Fitting a helical minibinder to a Clostridial DNA helicase

A binder for this site has to cover the exposed face of a set of strands and the loops around them, where aromatic and aliphatic side chains lie close to lysines, arginines and aspartates. The chemical problem is to shield the oily surface from water without leaving a charged or polar group buried and unpaired. The target is an ATP-dependent DNA helicase from Clostridia, possibly just one domain of it, and the binder is a three-helix protein of 93 residues.

The target sequence is: MERKKVINFSNRFFSNLEQFGLDFNKAKQNILSHIEEKEKDLSLDKRMVFYTPYIEDGKKYMLAGFVTKKEKSIFIEANSIWDKGFNPEDIIVTETNIRIIK

The starting binder sequence is: SREELEERLADLFEQYLEVEDELEELKNAKGAPEAEVDKMIEKITRMLSQLLSALQEVFKEHPSDSTVKFLVAIAKALLRKFIEAVEEYRKSQ

Computed backbone of the complex, before any changes:
């Protein structure tokens, strides 16, 4: 029996769509497809981070939010979109301190 | 455990989103009294310092985890946005 997917979008997500000129329905479908592919890897009753690449008109973005798998439903909270500067595979973390600006 | 890591990462992403909300409030505080803006800057500095410290700790434990690397990347970008916002505010004074 397939679980019902319920997806909600934050005000920030809509602002990001507008900022980048992205199509709401295409981004929504990208998230739903991603979650469907990952459903078997989700832990029951645990709120988990999702993030997935999204390409529109040859430009690469990252969509992210939370997903919670329940017995009969999957709840998805789409929160943020970033542009191509945030590919995790290219990240080298070397900074250990935050500089306080006065 | 993997379940413990996933729960911790969700908590850290939530903390990230909270800092973003506070930064947006700071940007919308144009014209507020200087003492009020300074308190907002101090609050964000504390929240972001705590977030970055926690992410560094998780990164040391799980340096190859894709979600950890993603959260570190967006937190570092948030730090840059915060520094820029503070500089913009102080330039306008």
């Amino acid at each position: 029996m397939e679980r019902k997917k319920v997806i909600n979008f934050s005000n920030r997500f809509f602002s990001n769509l507008e900022q980048f000129g992205l199509d709401f329905n295409k981004a929504k479908q990208n998230i739903l497809s991603h979650i469907e592919e990952k459903e078997k890897d989700l832990s029951l009753d645990k709120r988990m981070v999702f993030y997935t690449p999204y390409i529109e008109d040859g430009k690469k973005y990252m969509l992210a939010g939370f997903v919670t798998k329940k017995e009969k439903s999957i709840f998805i909270e789409a929160n943020s979109i970033w542009d191509k500067g945030f590919n995790p595979e290219d990240i080298i973390v070397t900074e250990t301190n935050i500089r306080i600006i006065k | 455990s993997r379940e413990e890591l996933e729960e911790r990462l969700a908590d850290l992403f939530e903390q990230y989103l909270e800092v973003e909300d506070e930064l947006e409030e700071l940007k919308n505080a144009k014209g507020a009294p200087e003492a009020e803006v300074d308190k907002m800057i101090e609050k964000i500095t504390r929240m972001l310092s705590q977030l970055l410290s926690a992410l560094q700790e998780v990164f040391k434990e799980h340096p190859s985890d894709s979600t950890v690397k993603f959260l570190v990347a967006i937190a570092k970008a948030l730090l840059r946005k915060f520094i820029e916002a503070v500089e913009e505010y102080r330039k306008s004074q």

All complexes described here are computed models, and the binding outcomes are predictions drawn from them, not measurements.

At the start, binder helix 1 runs past target R12, R47, V49 and F66, helix 2 reaches target I98, and helix 3 crosses target Y51, W82 and F86. Substitutions always refer to the binder. Each design is built from the best one so far, the baseline, and compared with it.

The first design combines F13M and L79I, and I'd call it a loser, by a wide margin, for predicted binding. In helix 1, the F13 ring lies against target V49, A64, G65, F66 and W82, whereas methionine reaches only V49 and F66. Alanine and glycine leave room above a strand, which a broad ring probably fills better than a flexible chain. In helix 3, isoleucine also gives up the contact of L79 with target I98, so either substitution could be responsible.

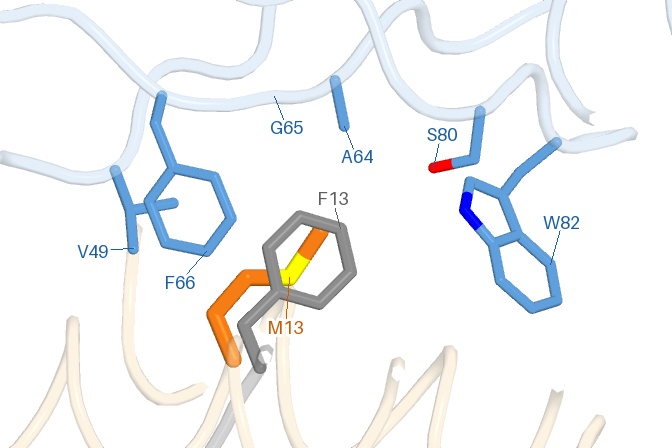
F13M is shown with target V49, A64, G65, F66 and W82, with the old side chain in gray, the new one in orange and target residues in blue. These views use one predicted model apiece and draw its polar contacts as dashes; some don't hold up in repeat predictions, and the text doesn't count them.

The consequence of E34K with A77Y is stronger predicted binding. In helix 3, A77 touches only target F86, while tyrosine extends to W82 and K84 as well. An aromatic ring suits such neighbors, since it can rest against other rings and along a lysine's carbon chain. Position 34 in helix 2 makes no lasting contact in either form. Elsewhere, binder L48 meets target I100, and binder Q56 hydrogen-bonds to the backbone of target T96. Tyrosine is the likelier source of the gain, although it is not tested alone. Both substitutions enter the baseline.

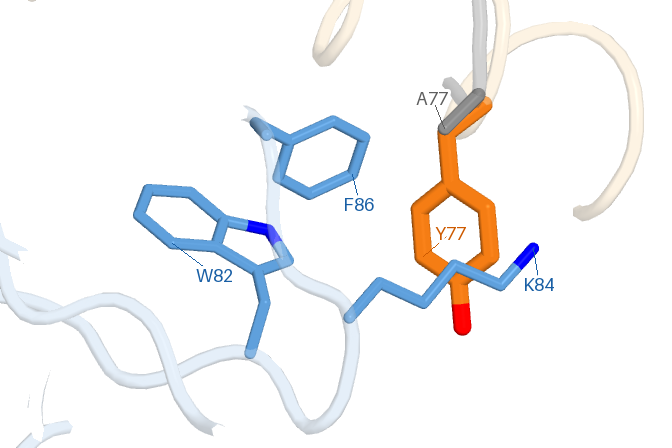
A77Y is shown with target W82, K84 and F86.

The variant with E3H and Y16F, both in helix 1, is predicted to be strongly affinity-lowering. Histidine keeps the contact of E3 with target K46 and adds a hydrogen bond to target S43. Y16, however, both rests against target W82 and hydrogen-bonds to it, and phenylalanine does neither. Binder F13 loses W82 too. The tyrosine hydroxyl may therefore help hold this part of the helix in place.

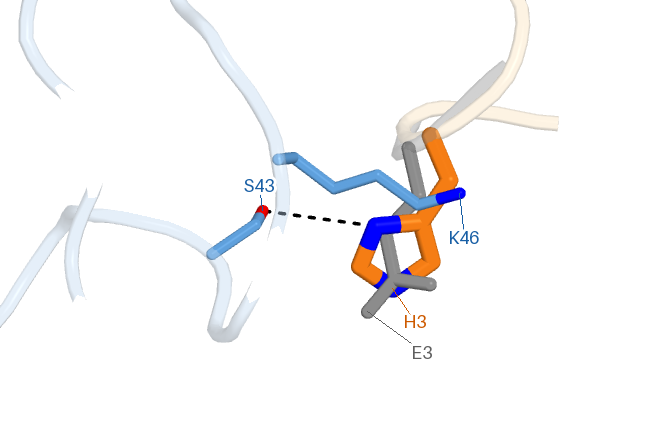
E3H is shown with target S43 and K46.

What happens to predicted binding with Q56I and I74M is that it falls sharply. In helix 2, isoleucine trades the hydrogen bond from Q56 to the target T96 backbone for a nonpolar contact with target I98. In helix 3, methionine touches target W82 and F86 just as I74 does. The lost bond may matter, or the rigid, branched isoleucine at 74 may fit the rings better than methionine.

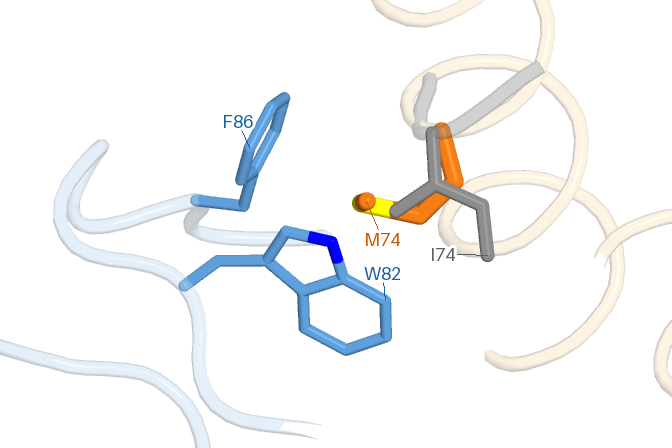
I74M is shown with target W82 and F86.

The next design pairs I74M with R90W, and the predicted outcome is a steep decline. This time M74 keeps target W82 but loses F86. Near the end of helix 3, R90 only grazes target K102, while tryptophan lies against both I101 and K102, evidently without rescuing the design. Two losses with different partners cast suspicion on I74M, without proving it the cause.

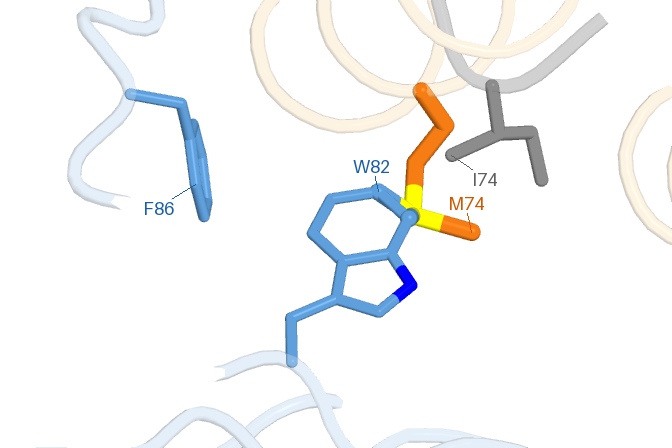
I74M is shown with target W82 and F86.

I'd call A10E with E14F a heavy loser for predicted binding. In the baseline, these helix 1 residues do different jobs: A10 sits against target F66, and E14 forms a salt bridge with target R47. The substitutions put a charge beside the ring and remove the arginine's partner, both plausible costs. The model cannot place this binder reliably, so its new contacts are unknown.

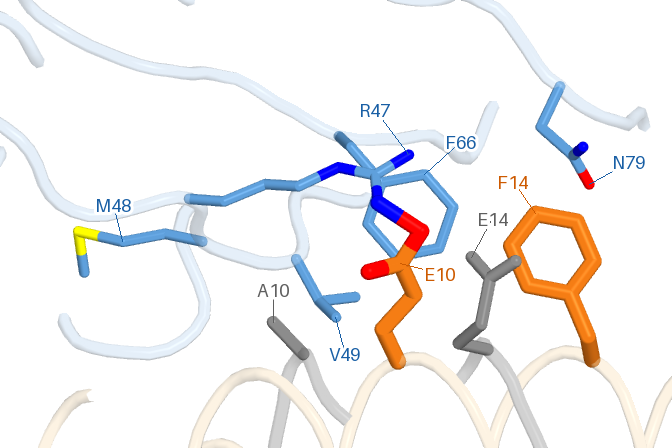
A10E and E14F are shown with target R47, M48, V49, F66 and N79.

The consequence of E7Q with L17F, again in helix 1, is much weaker predicted binding. Neutral glutamine loses the salt bridge between E7 and target K46. L17 nestles among target R12, F66 and N79, with a backbone hydrogen bond involving R12, and phenylalanine keeps F66 and N79 but lets go of R12. Binder F13 also slips from target A64, which suggests that the larger ring disturbs its neighbor one turn away.

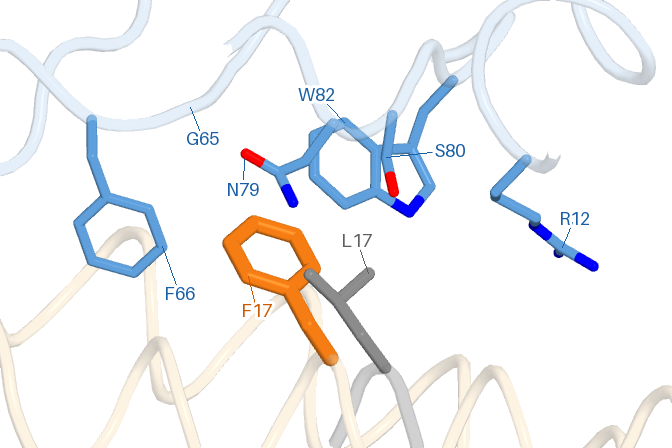
L17F is shown with target R12, G65, F66, N79, S80 and W82.

The variant with A10E and R90L is predicted to lower affinity greatly. Here E10 stays against target F66 and gains a salt bridge with target R47, while leucine loses the faint contact of R90 with target K102. A new salt bridge need not be a net gain, because a carboxylate must shed water to sit beside a ring, and R47 already has a partner in binder E14 in the baseline. That cost would fit both A10E designs, though contacts along helix 2 also rearrange here.

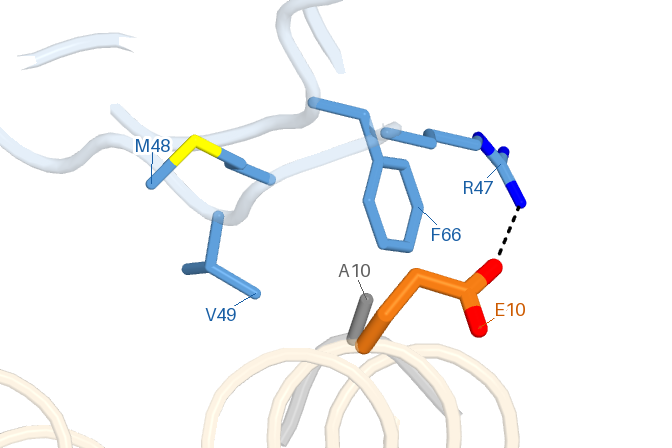
A10E is shown with target R47, M48, V49 and F66.

With E3Y and F70Y, predicted binding goes far down. Tyrosine at 3 touches target K46, as glutamate does. In helix 3, F70 is surrounded by target Y51, M62, A64, W82 and F86, and its replacement loses A64 and F86 while gaining P88. The added hydroxyl may be hard to accommodate in this largely nonpolar hollow, pushing the ring into another position.

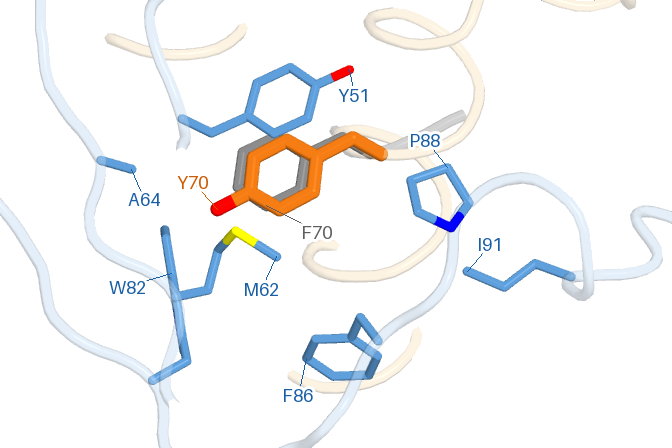
F70Y is shown with target Y51, M62, A64, W82, F86 and P88.

Helix 1 next receives L9E and E20P, and the predicted outcome is a large decline. Position 9 only brushes target V49 in either form. Proline removes the salt bridge from E20 to target R12 and makes just a glancing contact with target W82. The binder shifts on the target, and both F13 and Y16 lose interactions with W82. Proline lacks the backbone NH needed within a helix, so distortion may compound the lost charge.

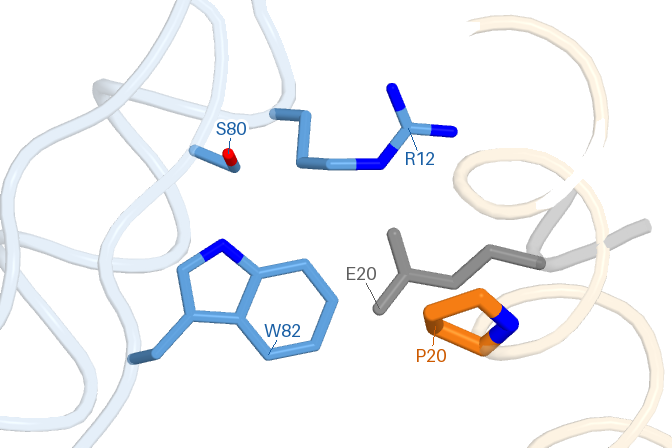
E20P is shown with target R12, S80 and W82.

I'd call I74S with L79S a loser for predicted binding, and by a long way. Serine at 74 scarcely reaches target W82 and no longer meets F86. Serine at 79 loses the light contacts of leucine with target I98, R99 and I100, and binder F70 comes away from target M62. Small polar side chains probably leave gaps where helix 3 needs nonpolar bulk.

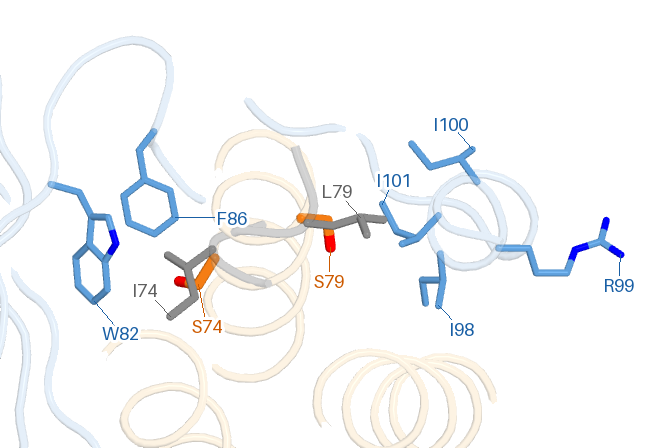
I74S and L79S are shown with target W82, F86, I98, R99, I100 and I101.

The consequence of L9F with F13L is greatly weakened predicted binding. Even phenylalanine at 9 only skims target V49. Leucine at 13 retains target V49, G65 and F66 but misses A64 and W82, as methionine does. Being hydrophobic seems insufficient here, and the reach of the ring appears to count.

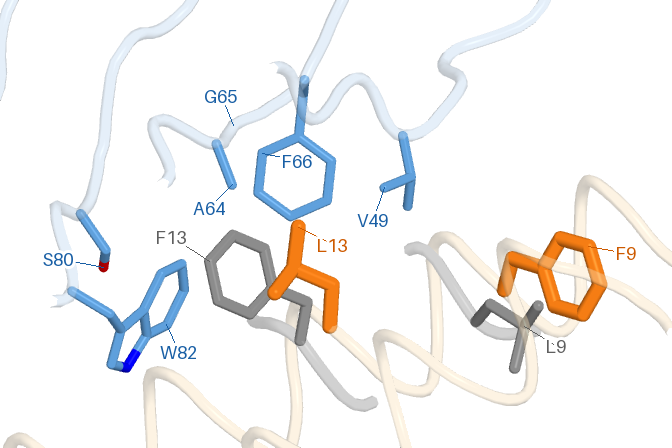
F13L and L9F are shown with target V49, A64, G65, F66, S80 and W82.

The variant with F70Y and I74W is predicted to be affinity-lowering. Y70 again leaves target A64 for P88, and this time loses W82. Tryptophan at 74 keeps target W82 and F86 and adds Y51, while binder S66 loses its backbone hydrogen bond with Y51. Enlarging side chains on neighboring turns may crowd the site. The drop is milder than in the earlier F70Y design, but with a different partner in each, I74W cannot be credited.

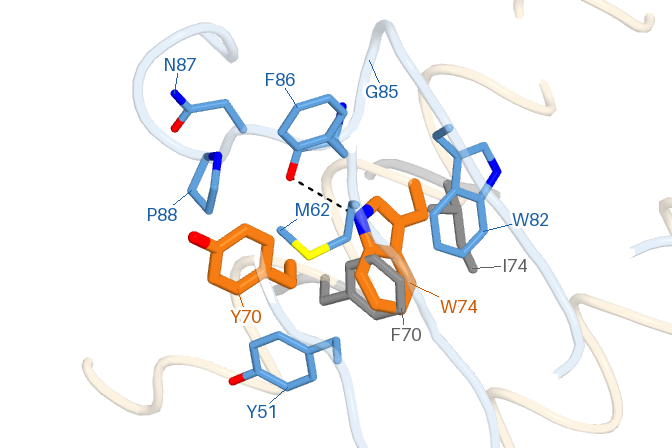
F70Y and I74W are shown with target Y51, M62, W82, F86 and P88.

What happens to predicted binding with E7K and L52M is that it drops steeply. Lysine replaces the salt bridge to target K46 with a like charge and makes no stable contact. In helix 2, L52 spans target I98 and I100, but methionine holds only I98. The binder shifts, and its T67 loses a backbone hydrogen bond with target Y51. Charge repulsion and poorer packing could both contribute.

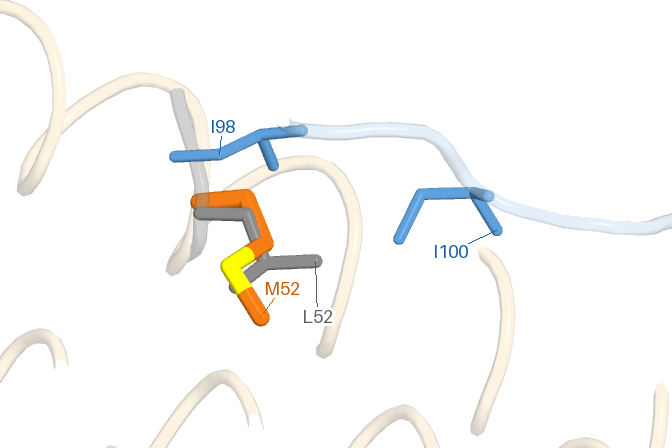
L52M is shown with target I98 and I100.

Another design introduces E7I and L17W, and the predicted outcome is a severe decline. Like glutamine and lysine, isoleucine at 7 cannot pair with target K46. Tryptophan at 17 spreads over target A64, G65, F66, N79 and S80 and hydrogen-bonds to S80, keeping the backbone bond with R12 but not the packing against it. Meanwhile binder F13 loses A64 and G65, so the new ring seems to take over surface that was already covered. Both aromatic replacements of L17 come with the loss of E7, and their own cost remains uncertain.

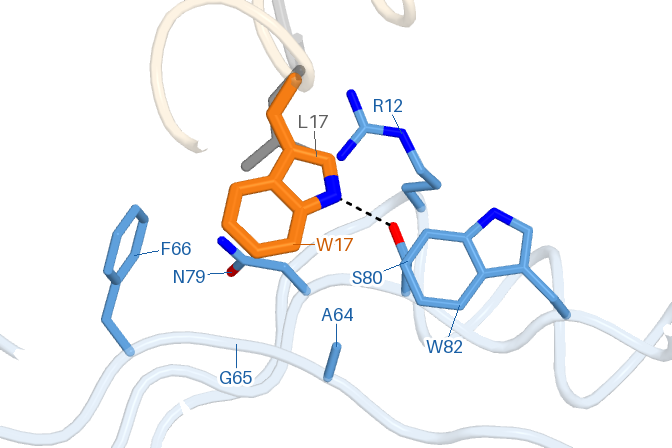
L17W is shown with target R12, A64, G65, F66, N79 and S80.

I'd call E6P with R80Q a winner for predicted binding. Proline keeps the contact of E6 with target M48 but gives up a hydrogen bond to target S43. Position 80 in helix 3 has no persistent contact before or after, and binder L48 loses target I100. These contacts do not explain the gain. Proline may be easier to accommodate near the start of helix 1 than at position 20, but the improvement belongs to the pair, and both join the baseline.

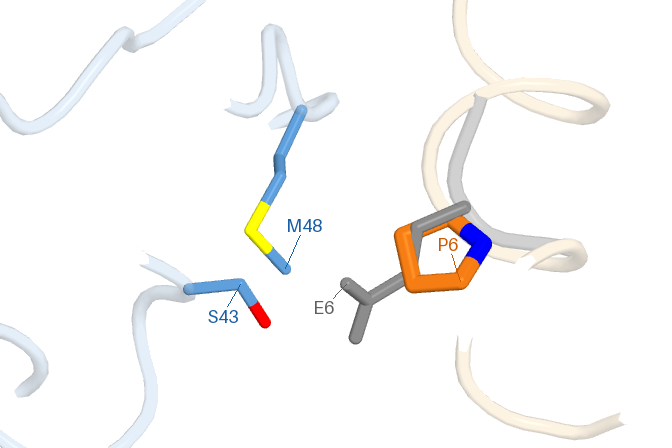
E6P is shown with target S43 and M48.

The consequence of F13L with Q56R is weaker predicted binding than in this new baseline. Leucine once more fails to reach target A64 and W82. Q56 now only brushes target T96 and N97, and arginine instead lies against target E95 and I98. Binder E7 also loses its packing against target K46, and binder T67 its backbone bond with target Y51. The result again points to the value of the ring at 13.

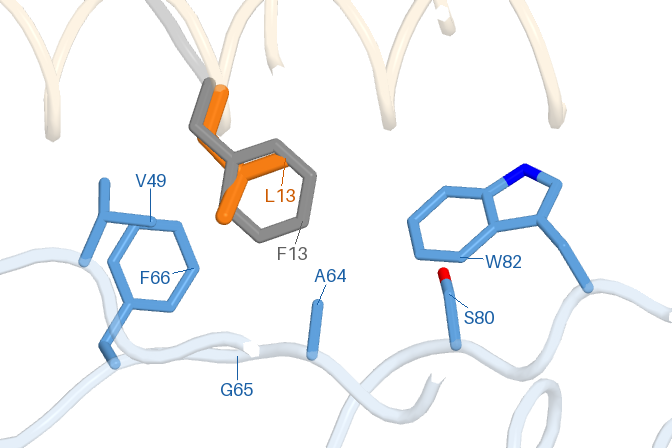
F13L is shown with target V49, A64, G65, F66, S80 and W82.

The variant with F59L and K76E is predicted to be roughly affinity-preserving. In helix 2, leucine touches target V93 just as phenylalanine does, suggesting that this contact needs no ring. Position 76 in helix 3 stays clear of the target with either charge, and binder K69 gains a contact with target I91. With no clear advantage, neither substitution is kept.

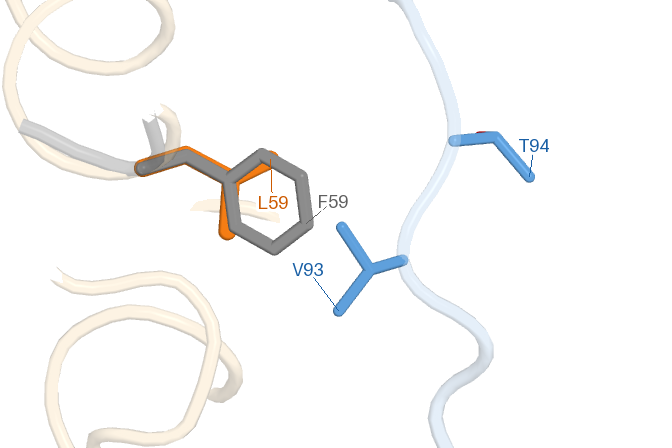
F59L is shown with target V93 and T94.

The best design overall carries E6P, E34K, A77Y and R80Q. Its interface is modeled with confidence, and it is predicted to bind far better than the starting design.

Its sequence is: SREELPERLADLFEQYLEVEDELEELKNAKGAPKAEVDKMIEKITRMLSQLLSALQEVFKEHPSDSTVKFLVAIAKYLLQKFIEAVEEYRKSQ

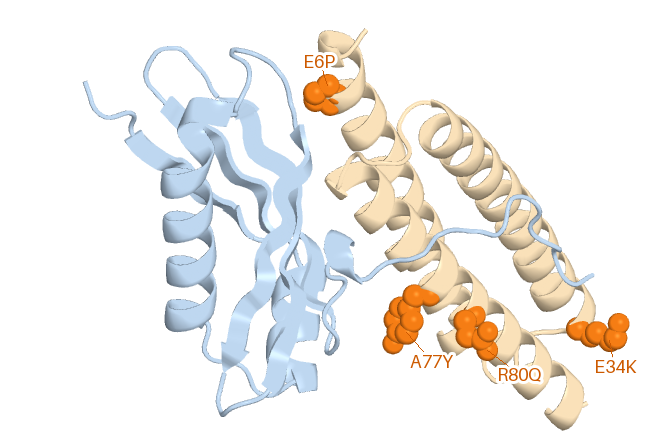
The whole final complex is shown with the target in pale blue, the binder in pale orange and the side chains that differ from the start as orange spheres.

Since every substitution is tested in a pair, advice on single positions is an inference. The predictions favor a nonpolar core around target W82, with binder F13 extending across target V49, A64, G65 and F66, binder F70 among target Y51, M62 and F86, and binder I74 against W82 and F86. They favor tyrosine at 16 for its hydrogen bond to W82, and at 77 to cover W82, K84 and F86. Beside target F66, a small residue at 10 and leucine at 17 appear to suit. Around the core, the favored binder keeps acidic side chains facing the target's basic ones: E7 with K46, E14 with R47, and E20 and D21 with R12. Binder L52 and I83 cover target I98 and I101, and either leucine or phenylalanine at 59 seems to serve for target V93.

The predictions argue against removing the ring at 13, adding a hydroxyl at 70, placing serine at 74 or a charge at 10, breaking the salt bridges, and putting proline in the body of helix 1. They also caution against adding bulk simply to make more contact, especially where a neighboring side chain already covers the surface.